Nanobody edits against a helical site on a Thiofilum LprI family protein

The site posed a problem of mixed chemistry. Its helices carried aspartates and glutamates alongside leucines and polar amides, so a binder had to cover nonpolar surface without stranding charged or hydrogen-bonding groups. The target was a lysozyme inhibitor LprI family protein from Thiofilum, possibly a single domain of it, and the binder was a 122-residue nanobody. All structures and binding outcomes here were computed, not measured.

Target sequence: MRILWGGLLWLTLSSYAGAANLNCTEIEKFSDDDSAIDLCLKQANDTLNRNYEQLQKRYKTSREKSTALLNMQIAWLALREAQCDLAGYNAQTKNSLMRTAQRCVVKMTLKRAHELREMP

Starting nanobody: DVQLVESGGGSVQAGGSLRLSCAASGRTLGVVARAWFRQAPGKEREFVVAIKTLTGRTSYADSVKGRFTISVDNAKDTVYLQMNSLKPEDTAVYYCAAGDISTRRASSYQYWGLGTQVTVSS

Backbone model:
């Protein structure tokens, strides 16, 4: 991993003071910035995991709810993979295929993290 | 909070085979991409192979296609790399990586093992 995940945040103008100021809901504005995409993948994943863990704790005493929660999340992960693969295949060039798929993952993951936070 | 531990490295003659393992533990839900990278002395770390653990889809570097095979045992959270027809240019430290998207870029993976040495002589 480049020092950038932990150290990029305060790099020069090229540095991400910016890790604290990056709005990952606007990932399309950073479409060719691999460092921004990587940071947003991490932030989205961390947020999703935290919200999922809150649901795990909430449903811990019910086997049925815990099983449903796990099955729901596995299904959603499979959907994200398939949907973002399709987004990547629809990219304009082979070089933009991966970035397009990654931005799709960022957007889907942030939306899902919000959905998990709002679940009863 | 995911830990990755490689094993199975060692020394082998050219033409030989090795099987690497990478066991994951900890908070592994959502860790749906697993990969191997390698780094030879004096060279930059390079992509070897990745697998999407839910679908089994793989992507291989051209230099290893047909010789290396990745597989996953989701019950054990372990990926394997079967390396056949080994060449001296395969000599490197092999690192396993894990994350939420399958990519050839090392920076996109959140979790890494400490590496296992593979040495191919002659």
């Amino acid at each position: 991993m480049r020092i950038l995940w932990g150290g990029l945040l305060w790099l020069t103008l090229s540095s991400y003071a910016g890790a604290a100021n990056l709005n990952c809901t606007e990932i399309e504005k950073f479409s060719d910035d691999d460092s921004a995409i990587d940071l947003c993948l991490k932030q989205a994943n961390d947020t999703l995991n935290r919200n999922y863990e809150q649901l795990q704790k909430r449903y811990k005493t019910s086997r049925e709810k815990s099983t449903a929660l796990l099955n729901m999340q596995i299904a959603w992960l499979a959907l994200r993979e398939a949907q973002c693969d399709l987004a990547g295949y629809n990219a304009q060039t082979k070089n933009s295929l991966m970035r397009t798929a990654q931005r799709c993952v960022v957007k889907m993951t942030l939306k899902r993290a919000h959905e998990l936070r709002e679940m009863p | 909070d995911v830990q990755l531990v490689e094993s199975g490295g060692g020394s082998v003659q050219a033409g030989g085979s090795l099987r690497l393992s990478c066991a994951a533990s900890g908070r592994t839900l959502g860790v749906v991409a697993r990969a191997w990278f390698r780094q030879a002395p004096g060279k930059e770390r390079e992509f070897v192979v990745a697998i999407k653990t839910l679908t089994g889809r793989t992507s291989y570097a051209d230099s290893v296609k047909g010789r290396f095979t990745i597989s996953v045992d989701n019950a054990k959270d372990t990926v394997y790399l079967q390396m056949n027809s080994l060449k001296p240019e395969d000599t490197a430290v092999y690192y396993c990586a894990a994350g939420d998207i399958s990519t050839r870029r090392a920076s996109s993976y959140q979790y890494w093992g400490l590496g296992t040495q593979v040495t191919v002589s002659s």

Residues are numbered sequentially along each chain, not by an antibody scheme. Every edit was made in the nanobody, and each mutant was compared with the parent, the best design up to that point. The starting design could not be placed on the target with confidence.

1. V32D+T55H+S108R changed one residue in each CDR, none with an established target contact. The model expected diminished binding, and the parent was kept. The mutant had no reliable placement either, so contacts could not explain the loss, and no single edit could be blamed.

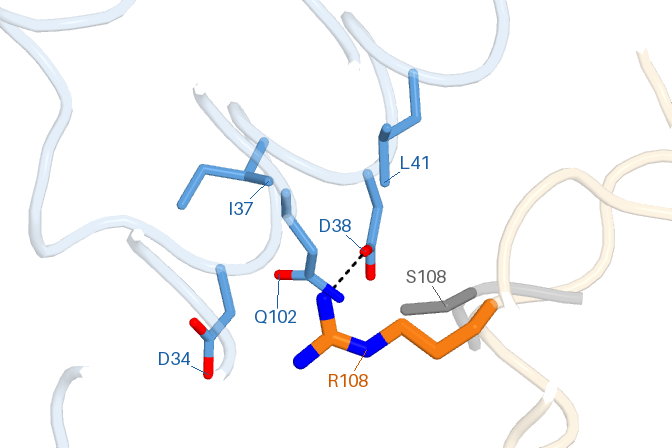
S108R near target D34, D38 and Q102, with the old side chain in gray, the new one in orange and target residues in blue. The close-ups each come from a single predicted structure, whose polar contacts are dashed; a bond that most other predictions lack is treated as absent in the text.

2. G30N gave a side chain to a CDR1 glycine with no known partner. Next to the parent, this mutant was predicted to bind about equally well, and it was not retained. The added amide left the binding mode unresolved.

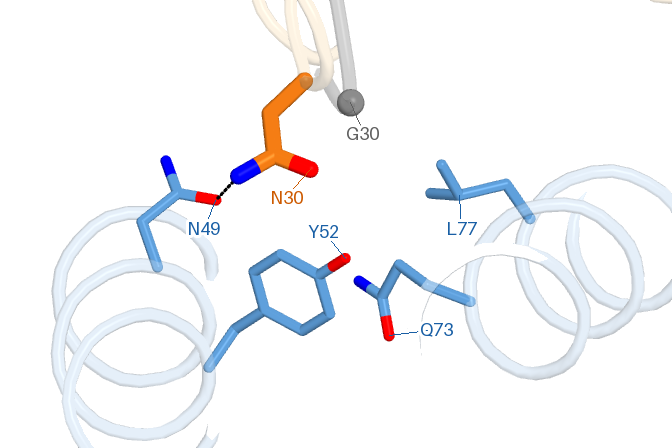
G30N with target N49, Y52, Q73 and L77.

3. L54Y put an aromatic ring in place of a CDR2 leucine whose contacts were undefined. The modelled grip was about as tight as the parent's, so leucine stayed. The ring brought no dependable contacts.

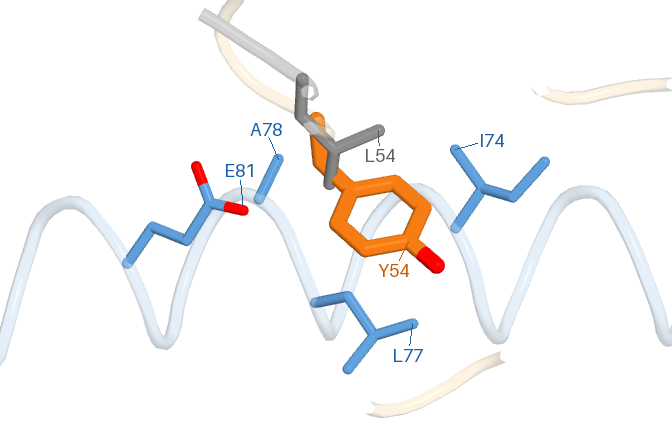
L54Y beside target I74, L77, A78 and E81.

4. L29I moved the branch point of a CDR1 side chain that had no assigned partner. The computed consequence for complex formation was negligible, and the parent stood. With placement still uncertain, this said little about which shape the position preferred.

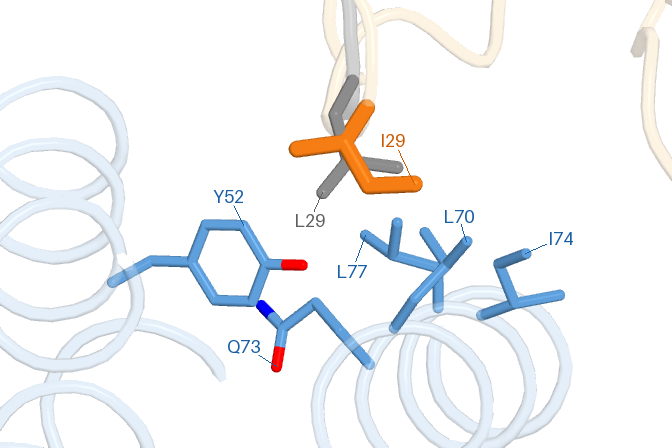
L29I among target Y52, L70, Q73, I74 and L77.

5. R105F exchanged a CDR3 arginine, also without defined contacts, for phenylalanine. The edit was expected to lower affinity and was dropped. No trustworthy complex emerged, although losing a positive charge could plausibly hurt against an acidic surface.

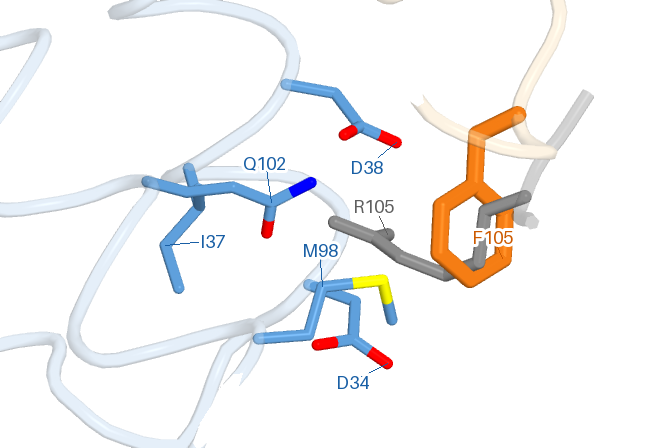
R105F near target D34, D38, M98 and Q102.

6. R105S replaced the same arginine with a small polar residue. The model expected diminished binding, so arginine remained. The mutant was again unplaced. Since a large nonpolar residue and a small polar one both fared worse, arginine's charge or reach probably mattered.

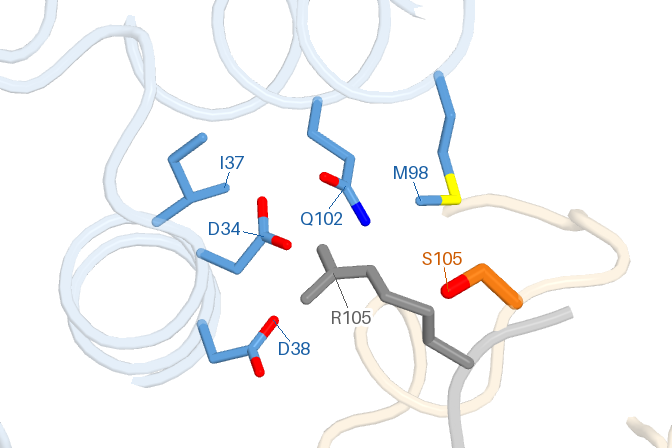
R105S near target D34, D38, M98 and Q102.

7. D100V replaced a CDR3 aspartate, which had no established contact, with valine. The mutant was predicted to bind far better and became the parent. The nanobody now took up a credible position, with V100 resting against target L41 and N45. A carboxylate would probably have been costly to bury beside that leucine on an acid-rich face, whereas valine offered a compact nonpolar surface.

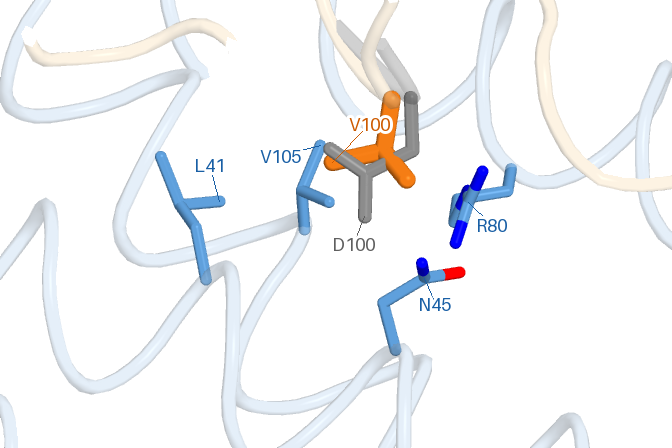
D100V with target L41, N45, R80 and V105.

8. L29Y enlarged a leucine that, in the new parent, lay against target Y52, L70, Q73 and L77. The modelled grip loosened, and the edit was discarded. Tyrosine kept only the contact with target Y52. Its long, flat ring apparently could not settle into the patch that leucine had filled.

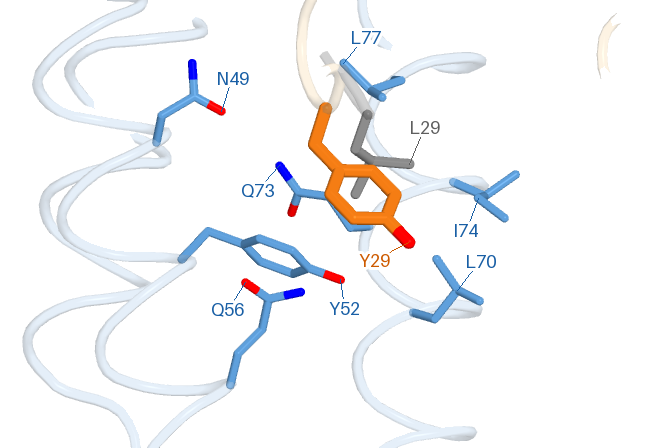
L29Y among target Y52, L70, Q73 and L77.

9. S108A removed a CDR3 hydroxyl that hydrogen-bonded to target D38 and Q102. The computed effect on complex formation was close to nil, and the parent was kept. Alanine only grazed target D38. Elsewhere, binder Q110 gained a hydrogen bond to target N45, while binder I101 lost contact with target A101. The serine's bonds seemed dispensable, perhaps because the new bond offset them.

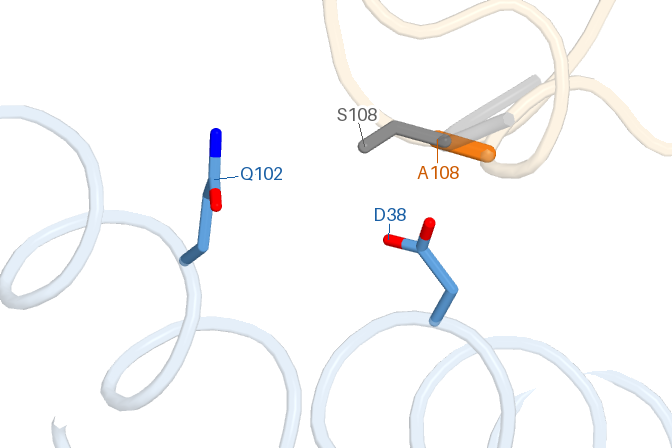
S108A beside target D38 and Q102.

10. L54F+I101E+S108L altered three contact residues. L54 had leaned on target L77, I101 had nestled against target L41, A101 and Q102, and S108 had bonded to target D38 and Q102. The combination was expected to lower affinity sharply and was rejected. The complex could no longer be modelled reliably. A charge in a largely nonpolar contact was one plausible cause, and crowding at 54 or 108 another, but the edits were not separated.

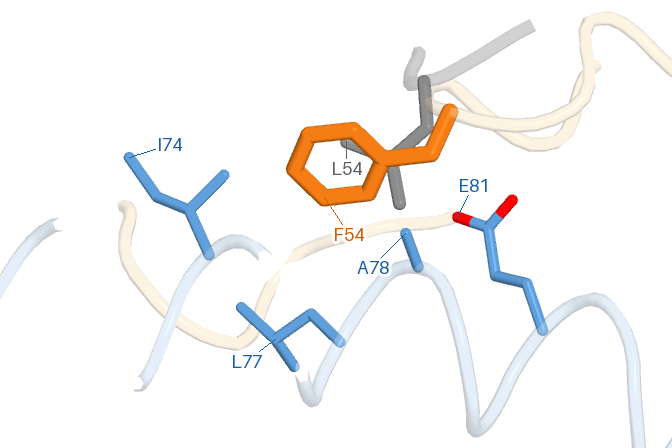
L54F beside target I74, L77, A78 and E81.

11. T55P changed a CDR2 threonine that only brushed target E81. The model expected greatly diminished binding, so threonine stayed. Proline brushed E81 too, but other contacts shifted. Binder V32 met target E81 and binder K52 formed a salt bridge with it, while binder L29 lost target L70 and binder S108 lost its bond to target Q102. Proline restricts the backbone and lacks an amide hydrogen, so it may have reshaped the loop and tilted the nanobody.

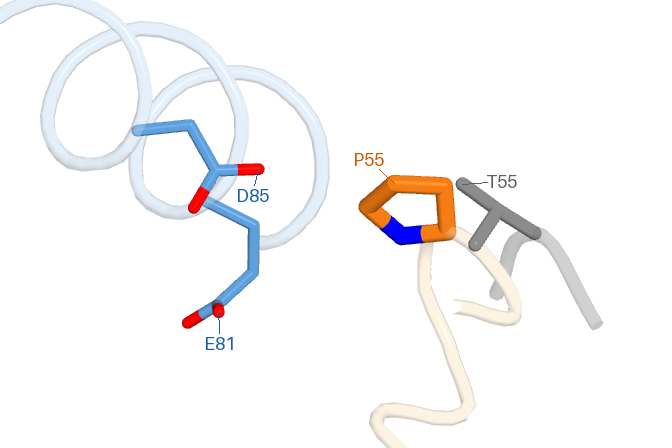
T55P with target E81 and D85.

12. Q110F replaced a CDR3 glutamine that lay against target K42. The mutant was predicted to bind better and was carried forward. Phenylalanine kept that contact and extended it to target L41 and N45, although binder I101 gave up L41. The ring probably covered the leucine and the hydrocarbon stem of the lysine more fully than glutamine could.

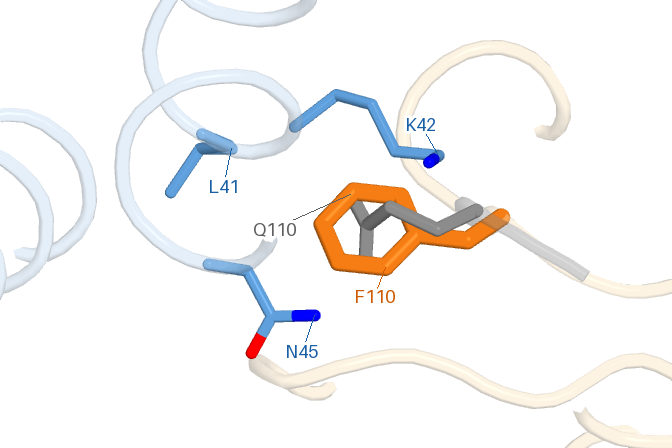
Q110F against target L41, K42 and N45.

13. L54N+S108W+F110Y touched CDR2 and CDR3. L54 had sat on target L77 and A78, S108 had bonded to target D38 and Q102, and F110 had covered target L41, K42 and N45. The modelled grip was far looser, and the parent was retained. No credible placement survived. Lost nonpolar contact at 54, bulk at 108 or the added hydroxyl at 110 could each have contributed. Like mutant 10, this one removed L54 and enlarged S108, without showing which mattered.

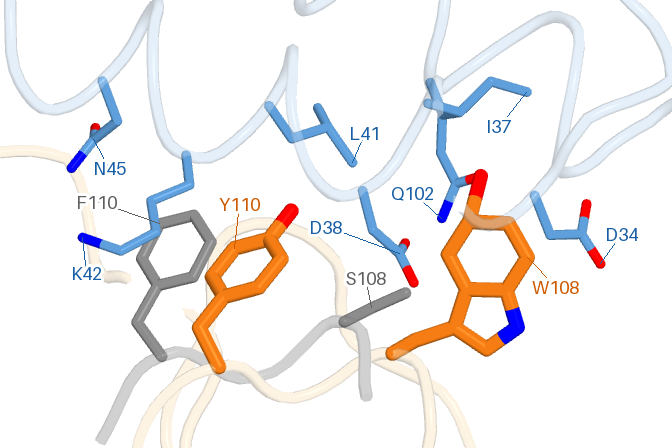
F110Y and S108W with target D38, L41, K42, N45 and Q102.

14. G30N+V31L+K52R edited CDR1 and CDR2. G30 had only skimmed target L77 and R80, V31 had no persistent partner, and K52 had lain against target E81 while salt-bridging to D85. The computed consequence for complex formation was a gain, and this mutant became the parent. N30 hydrogen-bonded to target N49 and Q73 and rested on L77, L31 grazed target N45, and R52 preserved the lysine's contacts. Binder R105 lost a hydrogen bond to target Q102. The new amide bonds were a plausible source of the gain, but G30N alone had made little difference in the starting design, and no edit was isolated in this background.

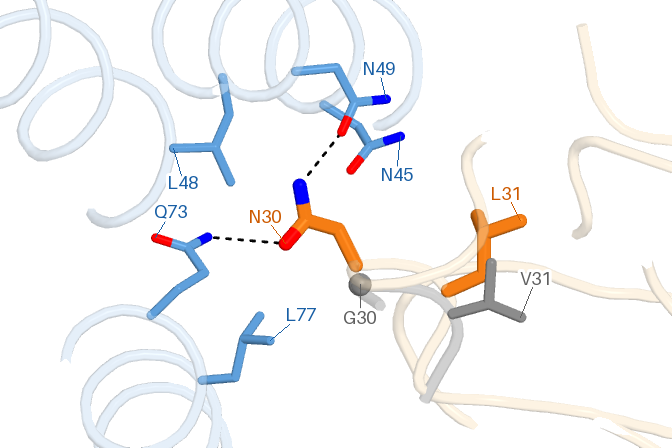
G30N and V31L near target N45, N49, Q73 and L77.

15. T103S took a methyl group from a CDR3 threonine that rested on target M98. The edit was expected to leave affinity roughly intact and was not adopted. Serine lost M98 and lightly touched target Q102, suggesting that the methionine contact contributed little.

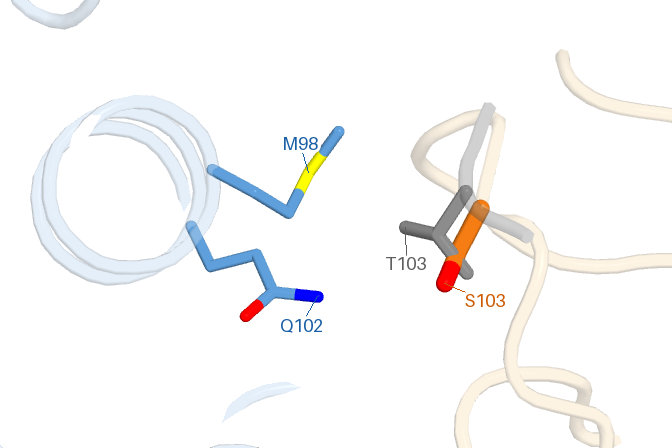
T103S beside target M98 and Q102.

The best design was mutant 14, carrying G30N+V31L+K52R+D100V+Q110F. It had a confidently modelled interface and was predicted to bind far better than the start.

Final nanobody: DVQLVESGGGSVQAGGSLRLSCAASGRTLNLVARAWFRQAPGKEREFVVAIRTLTGRTSYADSVKGRFTISVDNAKDTVYLQMNSLKPEDTAVYYCAAGVISTRRASSYFYWGLGTQVTVSS

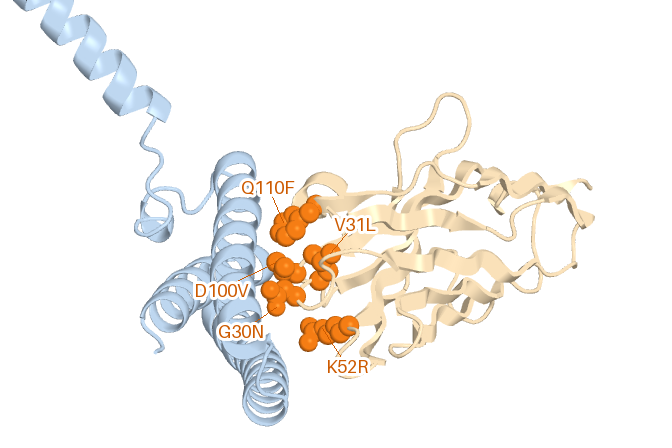
The whole final complex, with the target in pale blue, the nanobody in pale orange and side chains that differ from the start as orange spheres.

The predictions favored nonpolar cover on the target helix bearing L41, K42 and N45, supplied by a compact valine at binder position 100 and a phenylalanine at 110. Leucine suited binder position 29, against target Y52, L70 and Q73. Binder V32 and L54 on target L77, and binder I101 on target M98, A101 and Q102, extended the packing, though their individual worth was not established.

Around this packing, the modelled interface paired positive side chains with the target's acids: binder R105 with D34 and D38, R52 and R57 with D85, and R27 with E53. Of these, only R105 was tested alone. Small polar residues supplied hydrogen bonds, from binder N30 to target N49 and Q73 and from binder S107 and S108 to target D38, although alanine was tolerated at 108.

The predictions argued against aspartate at binder position 100, tyrosine at 29, proline at 55 and loss of the arginine at 105. Bulky residues at 108, glutamate at 101 and tyrosine at 110 appeared only in unfavorable combinations, and so called for caution.